Designing a minibinder for a bacterial nucleotidyltransferase domain

How does a binder grip a surface where greasy side chains lie among acids and hydrogen-bonding groups? Covering the nonpolar parts is favorable, but each polar group covered along with them gives up water and needs something in return. This site on a bacterial nucleotidyltransferase domain-containing protein poses that problem, with a chemically mixed helix next to a strand and loop bearing aspartates.

Target sequence: MTFQEIKELSVKIIHEEFAAAGISIKQIILFGSQSRGDAGPDSDWDFLVCVKDELSFPDKAIISAKIQTLLAEKLISADVIIKSEAKLNEERDNVGFITYYALKDGIAV

Starting design: MKELTDEEVKRELLKMFFGGGKKVAVRLFKALKKSGLKKEKITELLEAANEAEYELREKFANSPNFKKEAEEAAKDLLEFYKKLKKQ

Folding the sequences together gives this model.
Amino acid sequence: MTFQEIKELSVKIIHEEFAAAGISIKQIILFGSQSRGDAGPDSDWDFLVCVKDELSFPDKAIISAKIQTLLAEKLISADVIIKSEAKLNEERDNVGFITYYALKDGIAV
Amino acid sequence: MKELTDEEVKRELLKMFFGGGKKVAVRLFKALKKSGLKKEKITELLEAANEAEYELREKFANSPNFKKEAEEAAKDLLEFYKKLKKQ
């Protein structure tokens, strides 16, 4: 599969699973090596999914695990990280959080 | 990829918790499918493993107990895998 095909499939699966859970997505950001163009053939795909309202910890774990497993079944190594708008705003200027790098180098998808 | 022993499965699961990334999930899917485990069972195992990894990061990321908790999670996942094989 090409870069574009993997990206489109991953985004489709993310939208489908969030819709099935009844959770609206505000934005999906592709970040990490795939967004910078320096990915190797074995590089992971890093997605940050922004939602309006904070989800409970169990709900985040369940939907993230489901999507990552579906992608693994398609031979796609992906990390799916979920953050509320409030968390993104809180974290955006702090280099200790993944949010900083996602917003600095990421691409809206 | 040849069939993994139970101990090799446990080691792969443990690698997920110590920076193996999602490549381990892809490797496990390929290997377990080749060994004849039904897709539905592999899905159950991988979902449990990804949930455990999320939980370890959230609860124990900077804890001196991270290694102990990761070893226990891997042991629990191995027992779950053994049950899935028997169904």

The 87-residue minibinder lays its third helix along the target helix from Phe57 to Glu73. Its second helix covers the end of that helix and the following stretch to target Asp79, and reaches the target loop holding Asp42 and Asp44. Every structure and outcome here is a prediction, and none comes from measurement.

Variant 1. K39A and L46I change two residues in the binder's third helix: Lys39, which forms a salt bridge with target Glu73, and Leu46, which rests on target Thr69. The pair underperforms the starting design in silico and is dropped. No reliable bound arrangement emerges. Losing the charge or branching the side chain nearer the helix backbone could be responsible.

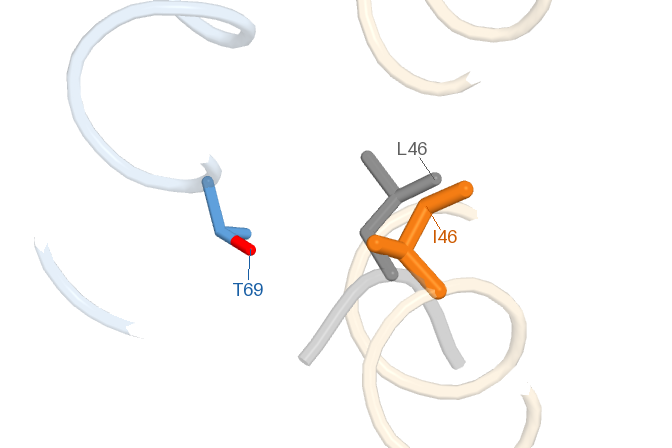
L46I beside target Thr69, with the old side chain gray, the new one orange and the target's residues blue. Throughout, dashed lines are the polar contacts of just the one model drawn; the discussion ignores those that don't recur across predictions.

Variant 2. T43L replaces a third-helix threonine that hydrogen-bonds to target Glu73. Predicted affinity rises, and this becomes the running best. The leucine lies against both Thr69 and Glu73 of the target, so covering their nonpolar portions may be worth more than the old hydrogen bond.

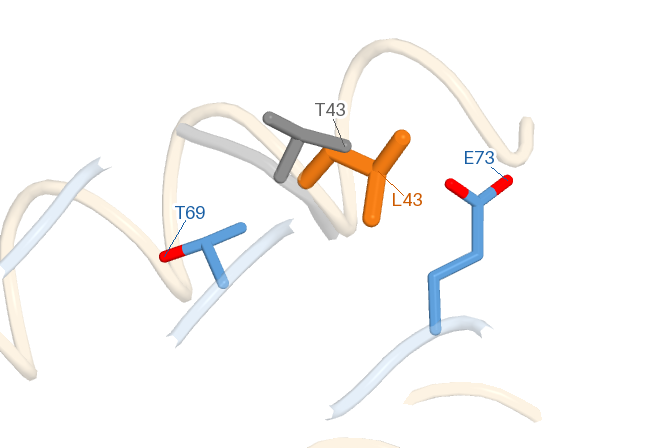
T43L with target Thr69 and Glu73.

Variant 3. K22R alters a second-helix lysine that touches target Asp44 and forms salt bridges with target Asp46 and Asp79. Predicted affinity holds about level, so the lysine stays. Arginine gives up those bridges, touches target Asp79 and makes a backbone hydrogen bond with target Ser77, while binder Lys23 leaves target Asp42. The exchanges may roughly cancel.

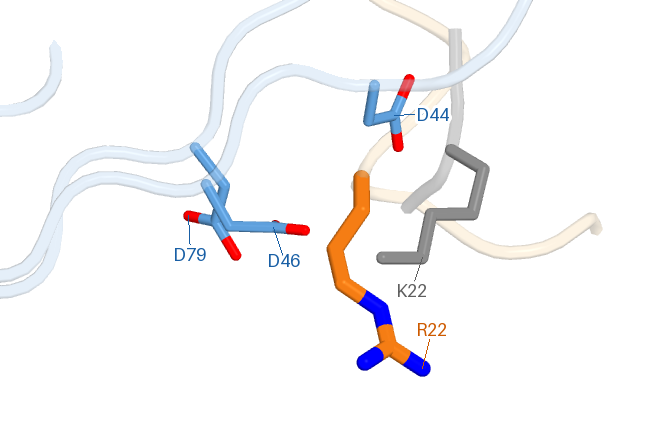
K22R with target Asp44, Asp46 and Asp79.

Variant 4. K22Q puts a neutral amide in place of that same aspartate-bound lysine. The result is a large predicted gain and a new running best. Glutamine settles against target Gln68, Ser77 and Ala78, while binder Lys23 picks up target Asp44 and binder Asn50 hydrogen-bonds to target Gln68. A close fit here seems more valuable than salt bridges, which often contribute little when exposed to water.

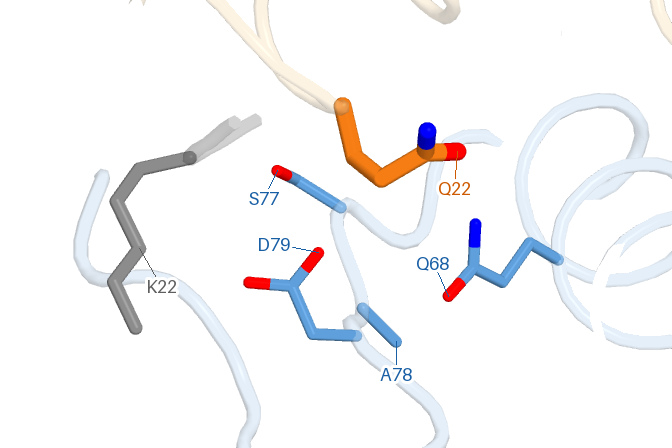
K22Q with target Gln68, Ser77, Ala78 and Asp79, the old binder overlaid on the new pose.

Variant 5. Y54F removes the hydroxyl from a third-helix tyrosine nestled against target Phe57, Lys60 and Ala61. Predicted affinity falls sharply, and the running best is unchanged. Phenylalanine keeps all those neighbors and adds target Ser64, so the contacts do not explain the loss.

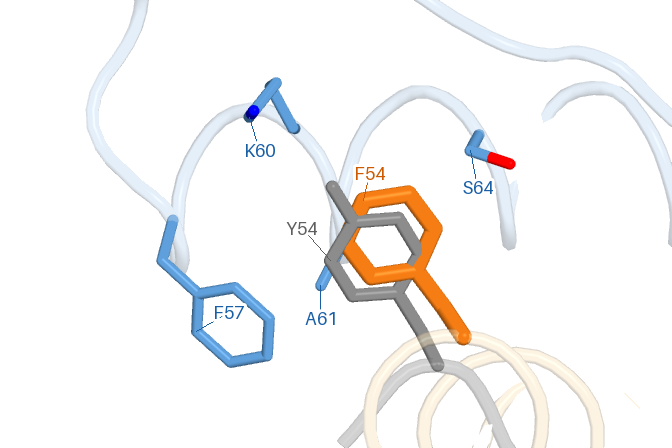
Y54F with target Phe57, Lys60, Ala61 and Ser64.

Variant 6. F29Y adds a hydroxyl to the second-helix ring that leans on target Glu73 and Leu75. The variant performs about equally in silico and is not kept. Tyrosine touches the same residues, suggesting that the shared ring does the work.

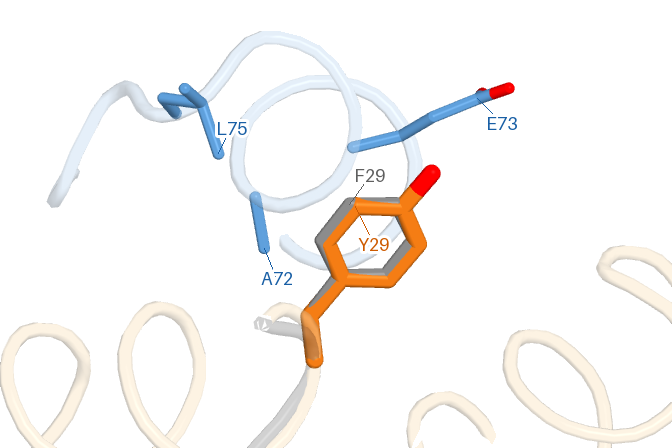
F29Y with target Ala72, Glu73 and Leu75.

Variant 7. E58M swaps a third-helix glutamate lying against target Phe57 for methionine. A large predicted loss follows, so glutamate stays. A nonpolar chain might seem a natural partner for that ring, but the complex can no longer be modelled with confidence, leaving the cause unclear.

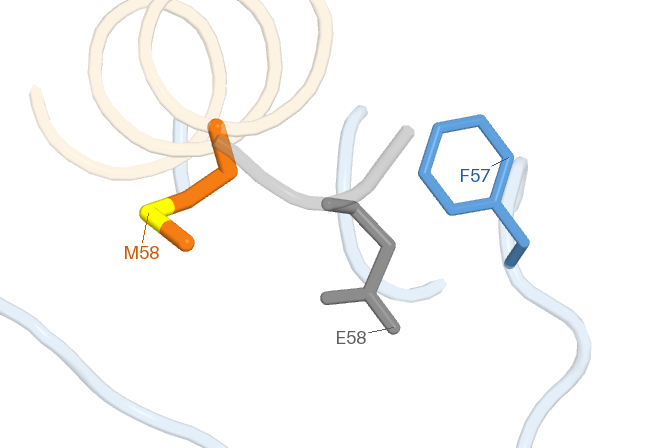
E58M near target Phe57, the variant overlaid on the earlier design's pose.

Variant 8. L43R brings a positive charge to the binder position where leucine covers target Thr69 and Glu73. Predicted affinity is essentially unchanged, and the running best stands. Arginine still touches Thr69 and forms a salt bridge with Glu73, perhaps only repaying the cost of drawing both charges out of water.

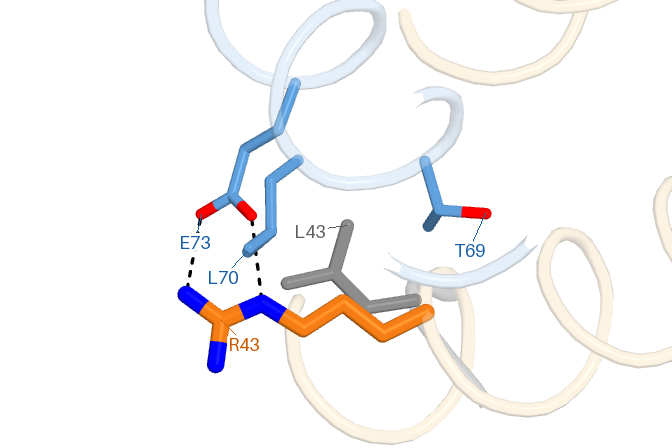
L43R with target Thr69, Leu70 and Glu73.

Variant 9. Q22R and E47D come together. Binder Gln22 sits against target Gln68, Ser77 and Ala78, while third-helix Glu47 spans target Ala65, Lys66 and Thr69. The pair underperforms badly in silico and is discarded. Arginine keeps glutamine's neighbors and adds a salt bridge to target Asp79; the shorter aspartate gains a hydrogen bond to Thr69 but loses Ala65 and Lys66. Either the restored charge or the reduced reach could be at fault.

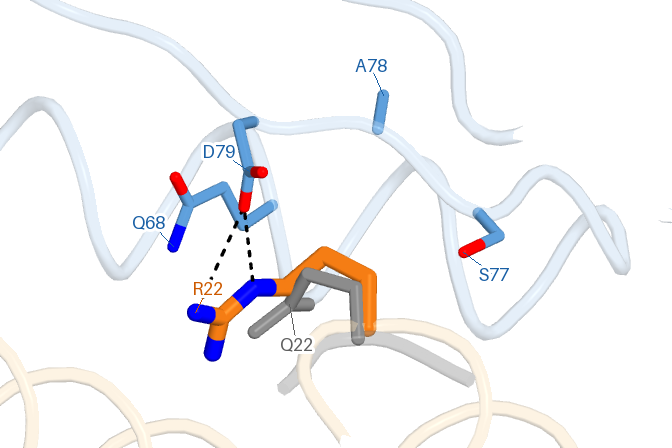
Q22R with target Gln68, Ser77, Ala78 and Asp79.

Variant 10. K23R enlarges a second-helix lysine that touches target Asp42 and Asp44 and has a backbone hydrogen bond with target Ser77. Predicted affinity falls steeply, so lysine remains. Arginine still touches Asp42, but the backbone hydrogen bond is now with Asp44. With the charge unchanged, its broader tip may simply fit this loop less well.

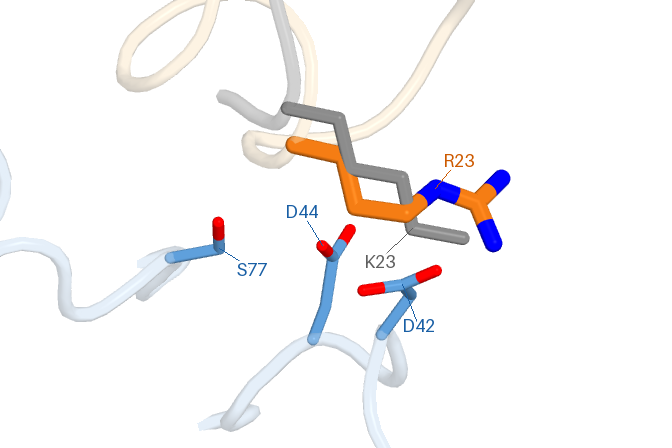
K23R with target Asp42, Asp44 and Ser77.

Variant 11. L43R and Y54F jointly replace the binder leucine on target Thr69 and Glu73 and the tyrosine on target Phe57, Lys60 and Ala61. This variant outperforms the running best in silico, and both replacements are carried forward. Binder Arg43 takes over the Glu73 salt bridge from binder Lys39, binder Leu46 gains contact and a backbone hydrogen bond with Thr69, and phenylalanine keeps tyrosine's neighbors. Neither replacement helps alone, so the benefit appears to need both, for reasons the contacts leave open.

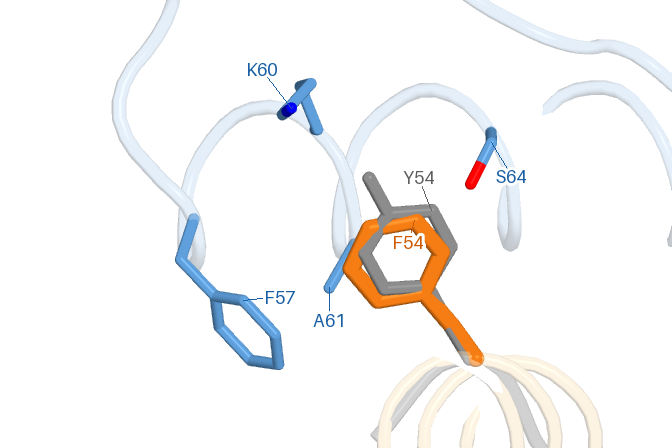
Y54F with target Phe57, Lys60, Ala61 and Ser64.

Variant 12. F29Y and N50Q alter the binder ring on target Glu73 and a third-helix asparagine that touches target Ala65 and hydrogen-bonds to target Gln68 and Thr69. The predicted loss is large, and neither is kept. Tyrosine adds target Ala72 and Leu75, but glutamine loses the Thr69 bond, and binder Lys23 lets go of target Asp44 and Ser77. The two larger side chains together may unsettle the binder's seating.

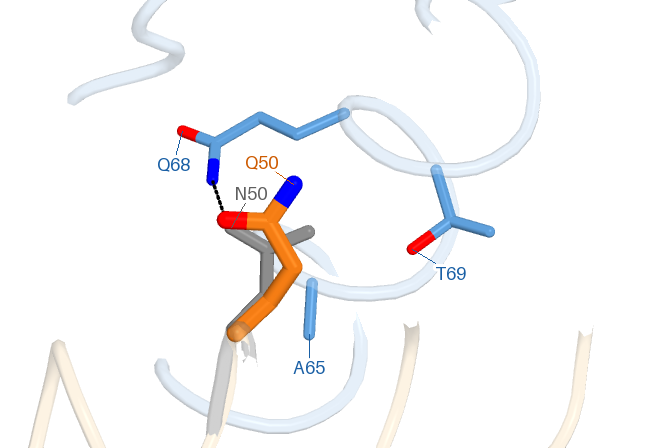
N50Q with target Ala65, Gln68 and Thr69.

Variant 13. E51Q and K59R change a third-helix glutamate lying on target Ile62 and Ala65 and a lysine farther along that touches target Phe57. Predicted affinity stays about the same, as does the choice of running best. Both new residues keep their predecessors' partners, consistent with their similar reach.

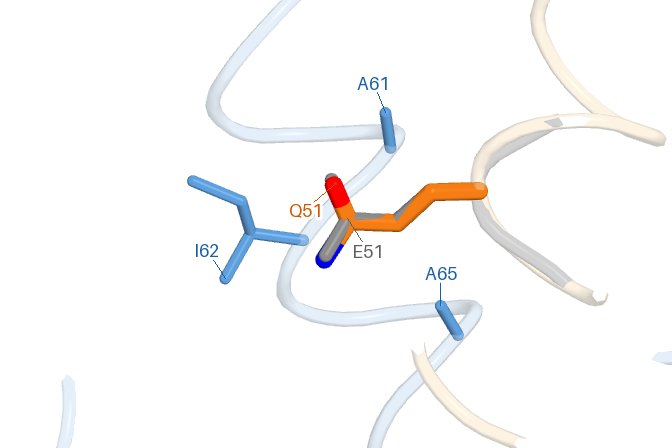
E51Q with target Ala61, Ile62 and Ala65.

Variant 14. E51Q alone neutralizes that binder glutamate on target Ile62 and Ala65. It brings a large predicted loss and is set aside. The glutamine now leaves both partners for target Ala61. This suggests that K59R compensates in the previous variant, though how is unclear.

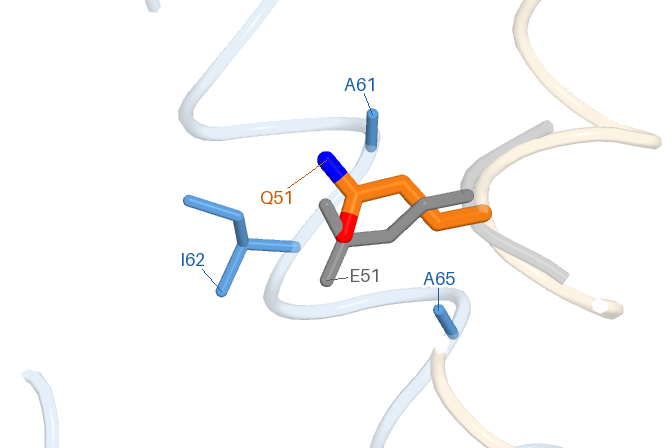
E51Q beside target Ala61, Ile62 and Ala65.

Variant 15. L46I and N50Q replace the binder leucine on target Thr69 and the asparagine that engages target Ala65, Gln68 and Thr69. The variant roughly ties the running best in silico and is not adopted. Both positions lose their hydrogen bonds to Thr69, while binder Phe54 shifts from target Lys60 toward Ser64 and Ala65. That repacking may offset the missing bonds, and N50Q evidently need not be costly in every setting.

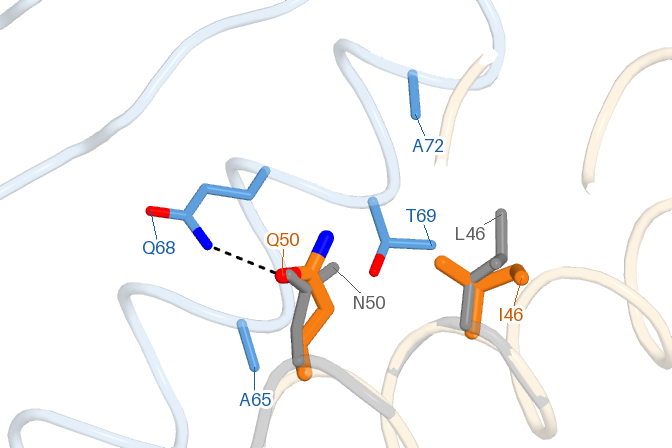
N50Q and L46I with target Ala65, Gln68, Thr69 and Ala72.

Variant 16. F29M trades the binder ring on target Glu73 for a flexible chain. Predicted affinity falls, and phenylalanine is retained. Methionine touches target Ala72 and Glu73, but binder Arg43 slips off target Thr69. A rigid, flat ring may support this region better.

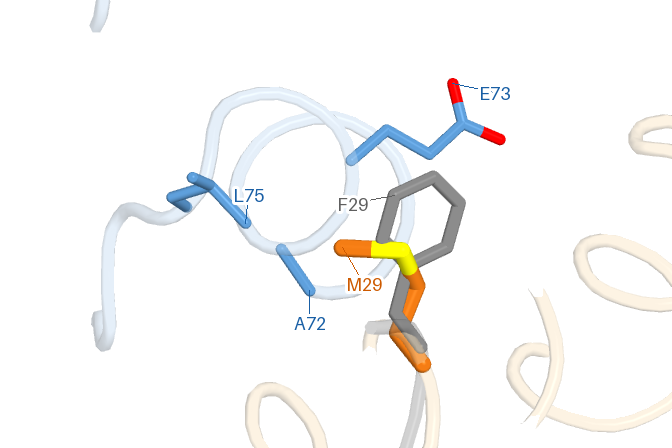
F29M with target Ala72, Glu73 and Leu75.

Variant 17. F29R replaces the same ring on target Glu73 with a positively charged side chain. It underperforms by a wide margin in silico and is rejected. No trustworthy complex is predicted, despite the opposite charges. Taken with tyrosine and methionine, this points to a preference for an aromatic residue.

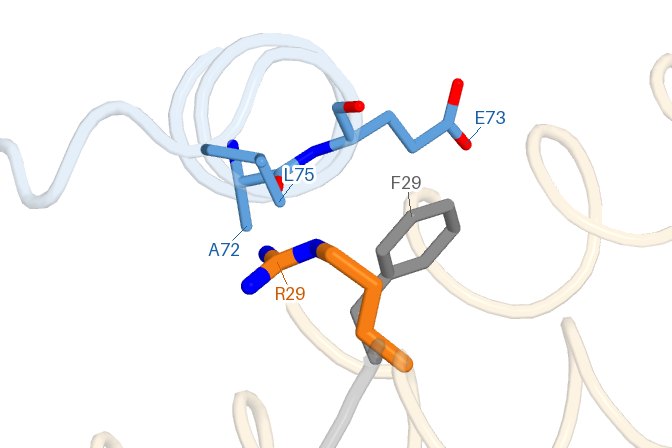
F29R with target Ala72, Glu73 and Leu75, the variant overlaid on the earlier design's pose.

The overall best is variant 11, which differs from the start by K22Q, T43R and Y54F. Its interface is modelled with confidence, and its predicted gain over the starting design is large.

Final design: MKELTDEEVKRELLKMFFGGGQKVAVRLFKALKKSGLKKEKIRELLEAANEAEFELREKFANSPNFKKEAEEAAKDLLEFYKKLKKQ

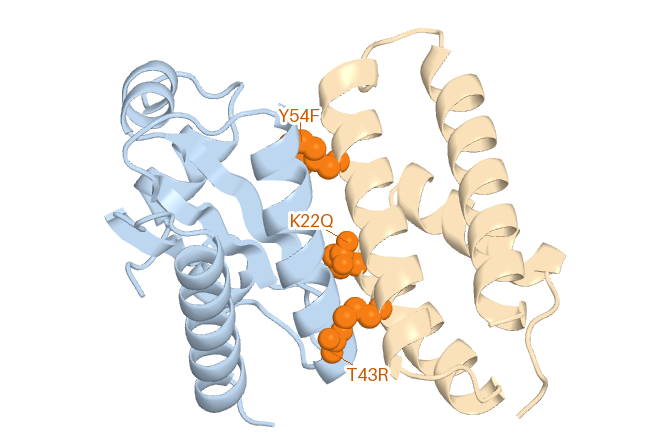
The final complex, with the target pale blue, the binder pale orange and side chains that differ from the start as orange spheres.

On the binder's second helix, the predictions favor a neutral glutamine at 22 against target Gln68, Ser77 and Ala78, a lysine at 23 beside the acidic loop, and an aromatic ring at 29 over target Glu73. Binder Val26 and Lys30 cover target Leu75, though neither is varied here.

On the third helix, they favor a side chain at 43 long enough to span target Thr69 and Glu73, and a ring at 54 against target Phe57, Lys60 and Ala61. Arginine with phenylalanine does best, while leucine at 43 calls for tyrosine at 54. Binder Leu46, Glu47 and Asn50 gather around target Thr69, and the binder's glutamates at 51 and 58 are worth keeping.

The predictions argue against giving up the ring at 29, placing arginine at 23 or methionine at 58, and neutralizing 51 on its own. Acidic as this site is, an added salt bridge does not reliably raise predicted affinity, and replacements need to be judged in combination as well as singly.